Target, a polymerase beta nucleotidyltransferase domain-containing protein from Anaerolineae: MSIDIKAAKKSFVARQQKRFEQQETIRIAVLDKVRKAIPAIVARYADVEAVYLFGSILRPGAFTYDSDIDVAVEKISAEEYFRLWQDLETALPDWAIDLRDLPPDTNFTRQIYRTGEKIYGG

Starting binder, a 64-residue minibinder: SPFQAAKSAVLTLAQEIMKKYPSQETLLELQEAYRAFDKVIKRLQKRVREREERKNGGKKGKNQ

The site centred on a helical stretch of the target, where aromatic Y81, F82 and W85 lay among polar E79, R83, Q86 and E89. Beside it were a strand running from I97 to D101 and an acidic loop carrying D66 and D68. The binder's first helix lay along F82 and Q86, while its second crossed Y81 and W85 and reached the strand and loop. Throughout, residues numbered 66 or higher are the target's, and all lower numbers are the binder's.

All structures and effects were computed by comparing predicted complexes, and none was measured. Each mutant was built on and judged against the incumbent, the best design up to that point.

## Mutant 1: L11G

Once L11G was made, the predicted interaction with the target was severely undermined. L11, on the first helix, had rested against target W85 and Q86, and without it the binder could not be placed reliably. Glycine removes a hydrophobic side chain and also makes a helix more flexible, so either effect may have contributed.

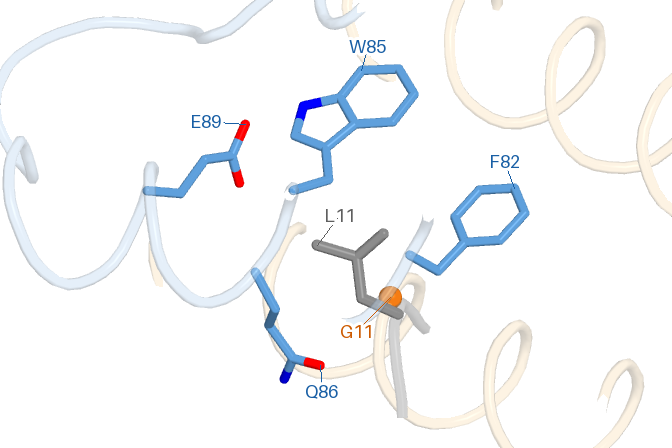
L11G beside target F82, W85, Q86 and E89, with the old side chain in gray, the new residue in orange and the target's residues in blue. Throughout, dashed lines are the polar contacts of just the one model drawn; the text goes by what most predictions agree on, which may be fewer bonds.

## Mutant 2: K19G

Predicted affinity following K19G turned out far lower, and the binding arrangement became uncertain. K19 had only grazed target E79, so lost contact explained little. Glycine may instead have weakened the first helix.

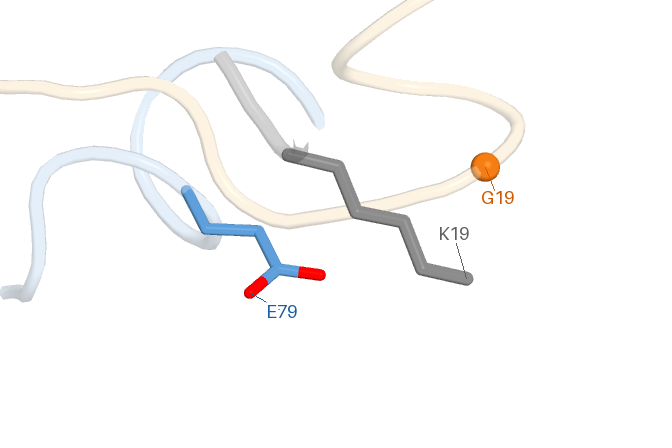
K19G near target E79, with the mutant laid onto the earlier design's pose.

## Mutant 3: K7M+L30H+Y34R

Where K7M+L30H+Y34R was made, modelled affinity fell steeply, and no dependable pose emerged. K7 had formed a salt bridge with target E89, L30 had touched F82, and Y34 had lain against W85 while hydrogen bonding to E89. The mutations removed a charge partner and brought polar groups to an aromatic surface, but their individual costs could not be separated.

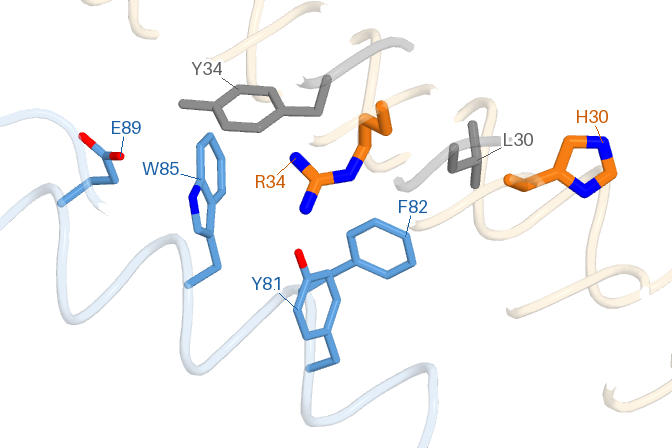
Y34R and L30H with target Y81, F82, W85 and E89.

## Mutant 4: K7Y+Q15D+D38Y

The K7Y+Q15D+D38Y mutant was predicted to bind much less strongly, with no settled position on the target. It gave up the K7 salt bridge and put a short acid where Q15 had contacted target F82, R83 and Q86. Replacing D38 removed a negative charge near D68 and E89, but any relief was presumably outweighed by those changes or by tyrosine's bulk.

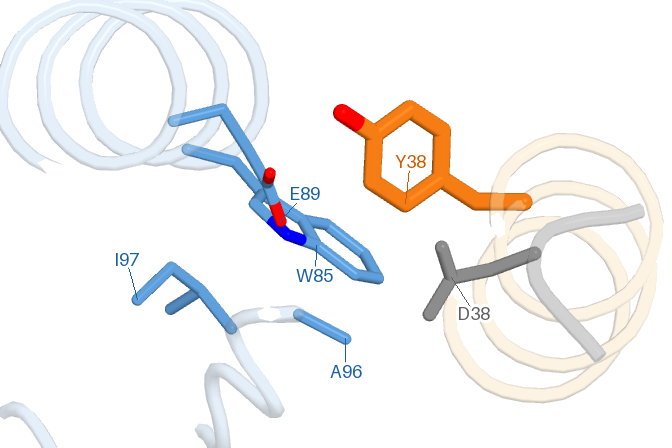
D38Y with target W85, E89, A96 and I97.

## Mutant 5: Q31M

Once Q31M was made, the modelled interaction was weakened. Methionine kept glutamine's contact with target Y81 and F82 but could not reproduce its hydrogen bond to Y81, and the bond from Y34 to E89 also disappeared. This second-helix position seemed to suit a polar tip better than a wholly greasy chain.

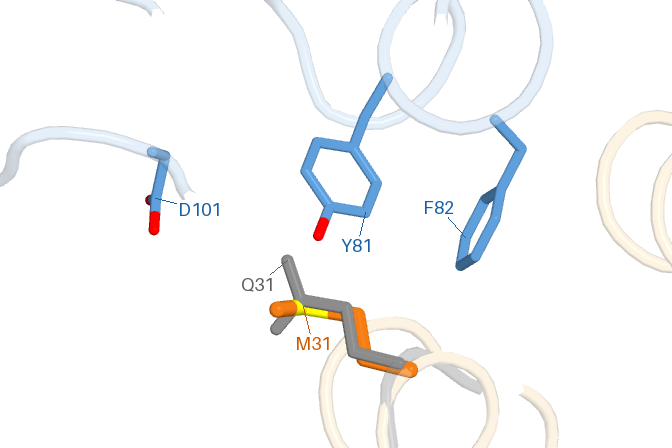
Q31M with target Y81, F82 and D101.

## Mutant 6: L27F

Predicted affinity following L27F turned out far higher, and this mutant became the incumbent. Phenylalanine kept leucine's contacts with target A78, Y81 and F82 and extended to D101. A broad ring probably covered this aromatic end of the site more fully. Nearby, Q31 moved its hydrogen bond from Y81 to D101 and left F82, while D38 no longer sat close to the like-charged D68.

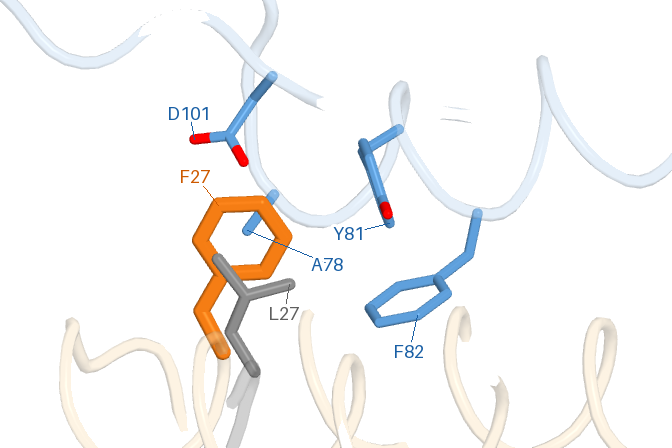
L27F with target A78, Y81, F82 and D101.

## Mutant 7: A14R

Where A14R was made, computed affinity dropped sharply, and the model found no convincing placement. The small methyl group of A14 had sat directly against target F82. A long, charged arginine probably could not fit there without pushing the first helix away.

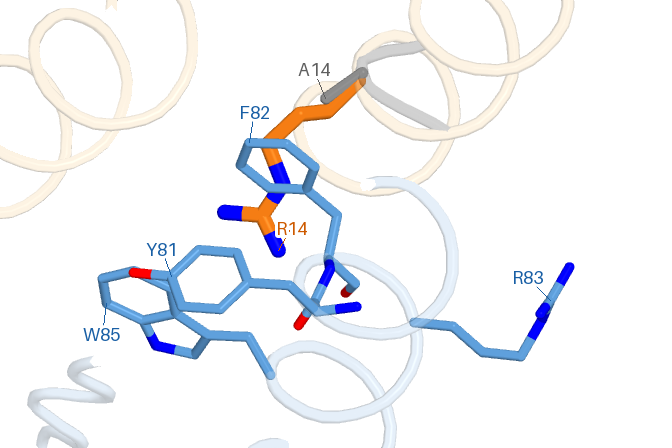
A14R near target Y81, F82, R83 and W85, with the mutant laid onto the earlier design's pose.

## Mutant 8: T12D+Q15M+D38Q

The T12D+Q15M+D38Q mutant was predicted to bind more strongly and took over as incumbent, with F27 retained. D12 hydrogen bonded to target Q86 as threonine had. M15 gave up glutamine's bond to Q86 but still lay across E79, F82 and R83.

The clearest change was at position 38. Aspartate had faced the like charge of E89, whereas neutral glutamine hydrogen bonded to E89 and the I97 backbone and leaned on W85. Y34 also gained contact with E89, and Q31 returned to F82, releasing D101. Turning a repulsion into hydrogen bonds was a plausible source of the gain, although D38Q was never tested alone.

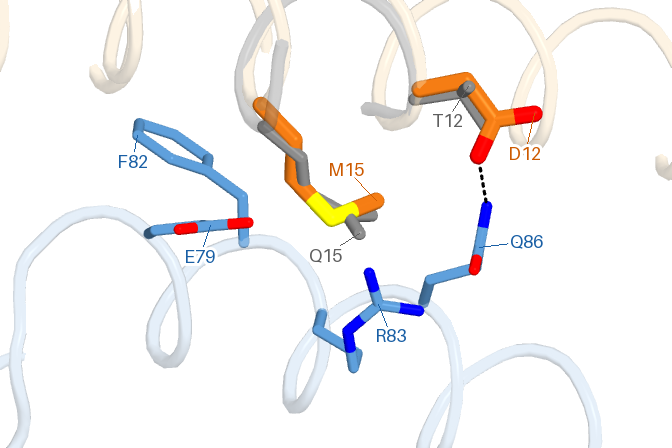
Q15M and T12D with target E79, F82, R83 and Q86.

## Mutant 9: D12T

Once D12T was made, the predicted interaction remained about as in the incumbent. Both residues hydrogen bonded to target Q86. This reversion suggested that the preceding gain came from Q15M, D38Q or both. The incumbent kept D12.

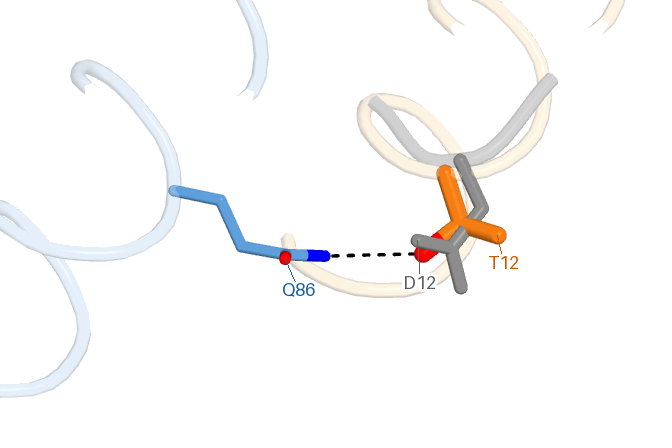
D12T beside target Q86.

## Mutant 10: K19R+R35K+Q38M

Modelled affinity following K19R+R35K+Q38M turned out much lower. In the incumbent, K19 formed a salt bridge with target E79, which arginine preserved while approaching the positive R83. R35 had lain against W85, paired with D98 and hydrogen bonded to Y81 and the L99 backbone. Lysine kept none of this, only the unfavorable closeness to R100, suggesting that charge alone could not replace arginine's flat, branched head. M38 also lost the hydrogen bonds of Q38 and only brushed E89 and A96, so the loss could not be pinned on one mutation.

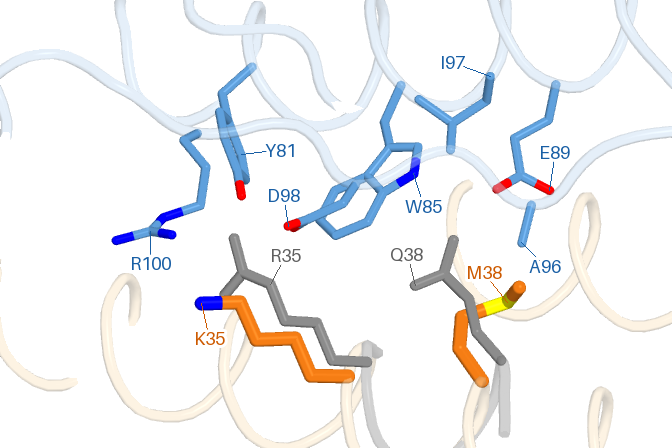
R35K and Q38M with target Y81, W85, E89, A96, I97, D98 and R100.

## Mutant 11: F27W+Q31E+R35Q

Where F27W+Q31E+R35Q was made, predicted affinity slipped. W27 reached the same target residues as phenylalanine, and E31 hydrogen bonded to Y81 but left F82. Q35 held only the contact with W85, losing arginine's links to Y81, D98 and L99. That loss was the likeliest cause, though the other mutations may have contributed.

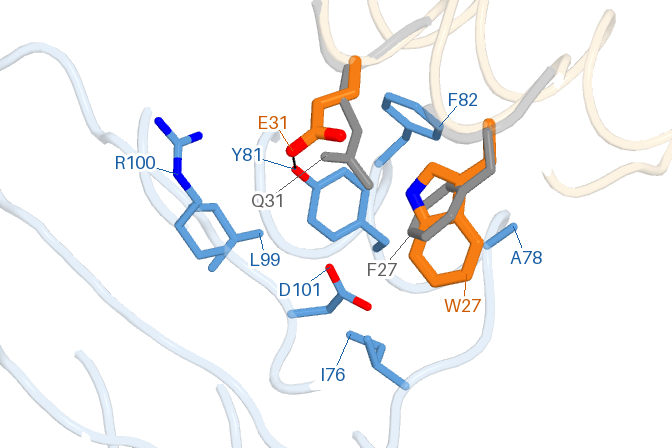
F27W and Q31E with target A78, Y81, F82 and the strand from L99 to D101.

## Mutant 12: Q4L

The Q4L mutant was expected to bind about as strongly as the incumbent and was not carried forward. Near the start of the first helix, Q4 had touched target P93 and hydrogen bonded to the E89 backbone. Leucine settled against T90 instead, and S8 lost its side-chain bond to Q86. This edge of the interface appeared to accept either polar or nonpolar contact.

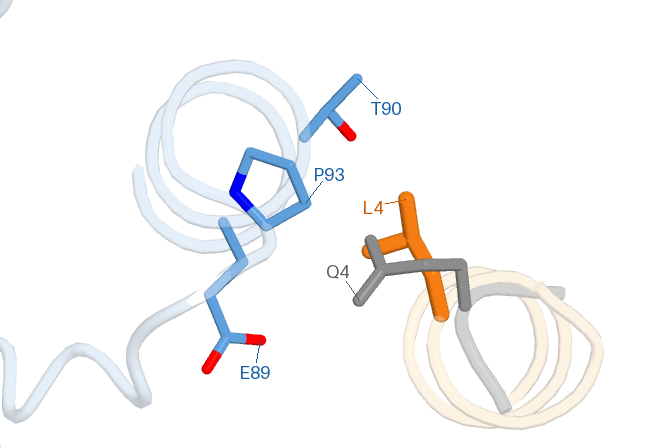
Q4L with target E89, T90 and P93.

## Mutant 13: Q31N

Once Q31N was made, the computed interaction was essentially preserved, and Q31 stayed. The shorter amide left target F82 but hydrogen bonded to Y81, while F27 lost touch with D101. Set beside Q31M, this fitted a preference for a polar residue here, though the two were tested in different backgrounds.

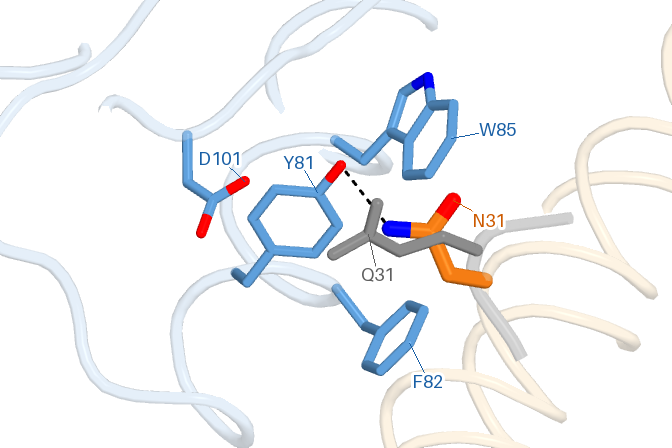
Q31N with target Y81, F82, W85 and D101.

## Mutant 14: M15N+Q31L+Q38M

Predicted affinity following M15N+Q31L+Q38M turned out far lower. N15 lost contact with target E79 but gained hydrogen bonds to Q86 and the R83 backbone. L31 shifted from Y81 toward W85, and M38 touched only A96. With Q38 replaced and Y34 also detached from E89, the second helix lost its hydrogen bonds to that glutamate. The new bonds on the first helix apparently did not compensate, although no mutation was isolated.

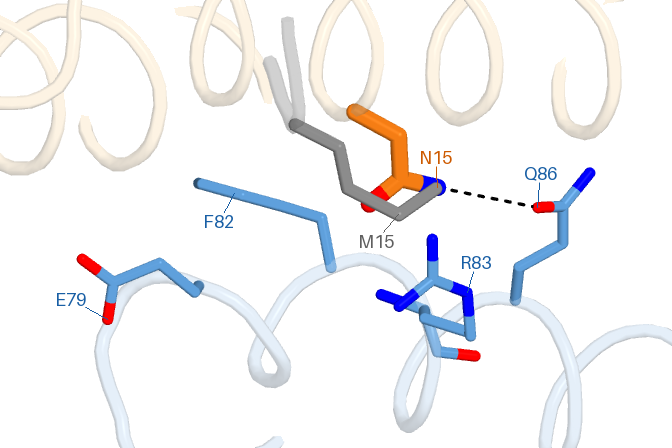
M15N with target E79, F82, R83 and Q86.

## Mutant 15: L30Y+Y34W+R35A

Where L30Y+Y34W+R35A was made, modelled affinity fell heavily, and the pose could no longer be trusted. Larger rings replaced L30, against target F82, and Y34, whose hydroxyl had bonded to E89. Alanine removed the whole R35 network. Crowding and lost polar contacts were both plausible causes.

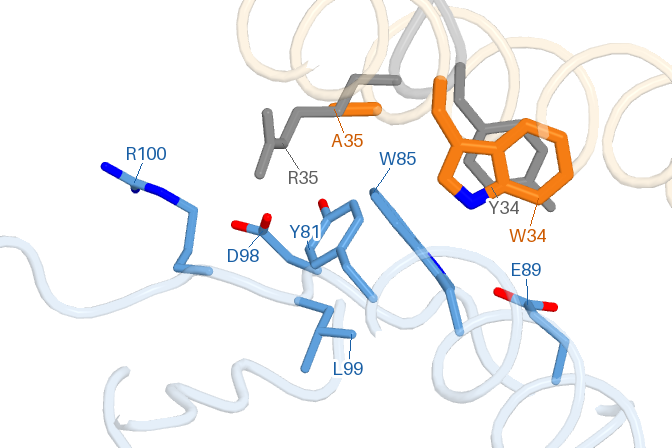
R35A and Y34W with target Y81, W85, E89, D98, L99 and R100.

## Mutant 16: L11S

The L11S mutant was predicted to bind far less strongly. In the incumbent, L11 nestled among target F82, W85 and Q86. Serine stayed near Q86 and hydrogen bonded to the F82 backbone but no longer covered either ring, and contacts from S8, F27 and Q31 were lost as well. Together with L11G, this pointed to a need for hydrophobic bulk at position 11.

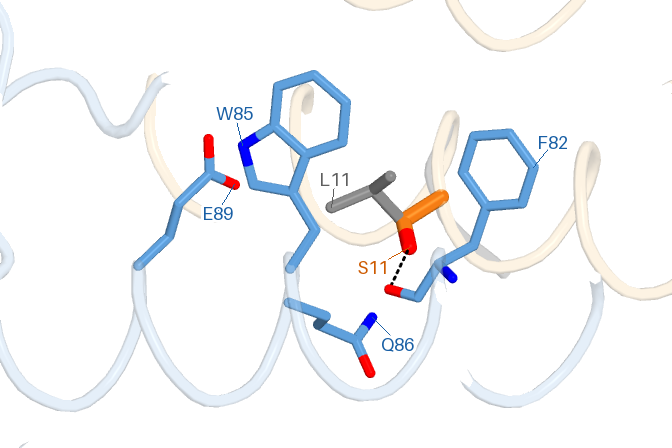
L11S with target F82, W85, Q86 and E89.

## Mutant 17: K19N

Once K19N was made, the predicted interaction was much the same, so K19 remained. Asparagine gave up the salt bridge and scarcely reached target E79, implying that this ion pair added little. The result also fitted the idea that K19G, in the starting design, had acted through the binder's backbone.

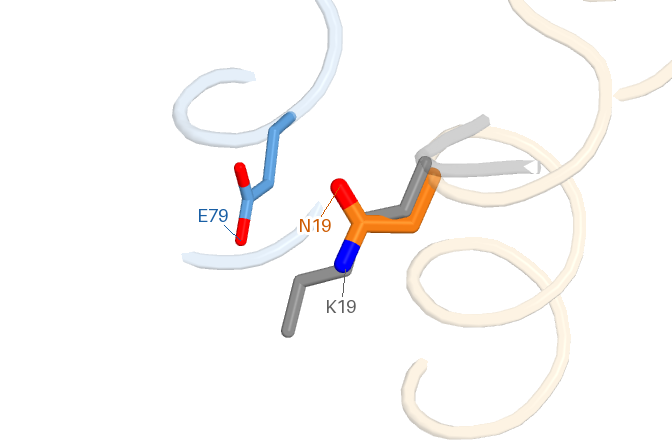
K19N near target E79.

## Mutant 18: Q4N

Computed affinity following Q4N turned out about unchanged, and the incumbent stood. The shorter side chain lost the bond to the target's E89 backbone and only skimmed P93. As with Q4L, the contacts of glutamine seemed dispensable.

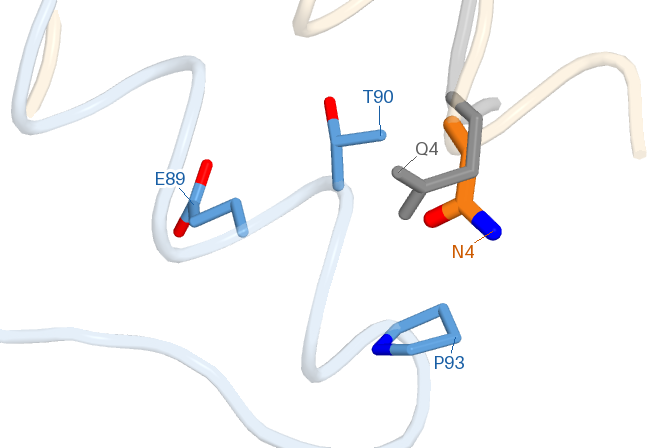
Q4N with target E89, T90 and P93.

## Mutant 19: S8N

Where S8N was made, predicted affinity was roughly preserved, and the mutation was not adopted. N8 kept the backbone hydrogen bond to target Q86 but not serine's side-chain bond, and Q4 released the E89 backbone. Neither bond appeared to matter much.

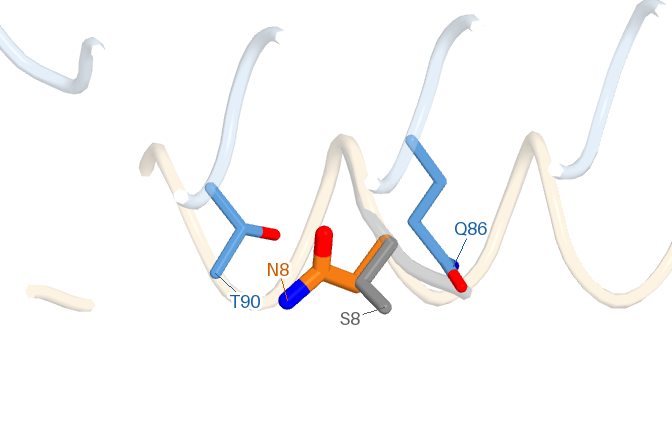
S8N with target Q86 and T90.

## The final design and the target's preferences

The best design was mutant 8, carrying T12D+Q15M+L27F+D38Q. It had a confidently modelled interface and was predicted to bind far more strongly than the starting binder.

Final binder: SPFQAAKSAVLDLAMEIMKKYPSQETFLELQEAYRAFQKVIKRLQKRVREREERKNGGKKGKNQ

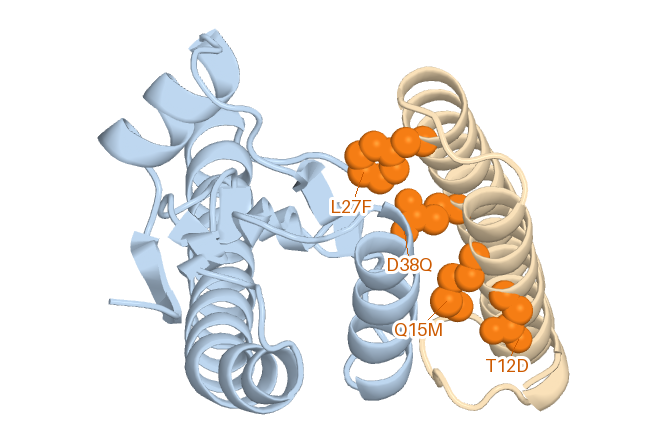
The whole final complex, with the target in pale blue, the binder in pale orange and the side chains that differ from the start as orange spheres.

The predictions favored close hydrophobic coverage of target Y81, F82 and W85. The firmest evidence, from single mutations, supported a leucine-sized side chain at binder position 11, a small one at 14 and phenylalanine at 27. M15, M18 and L30 completed the surface around F82, though their separate contributions were not established.

Beside that patch, the predictions favored polar groups able to reach specific partners: arginine at 35 for Y81, D98 and the L99 backbone, and tyrosine at 34 and glutamine at 38 for E89. These preferences rested on combined mutations and were less certain. Position 31 accepted either amide, while 4, 8, 12 and 19 tolerated the alternatives tried, apart from glycine at 19. K42 paired with D68 in the acidic loop but was never varied.

The changes to avoid, on these predictions, were glycine within the first helix, a small residue at 11, a bulky charged one at 14 and methionine at 31. More tentatively, they argued against replacing R35 or leaving an acid at 38 facing E89.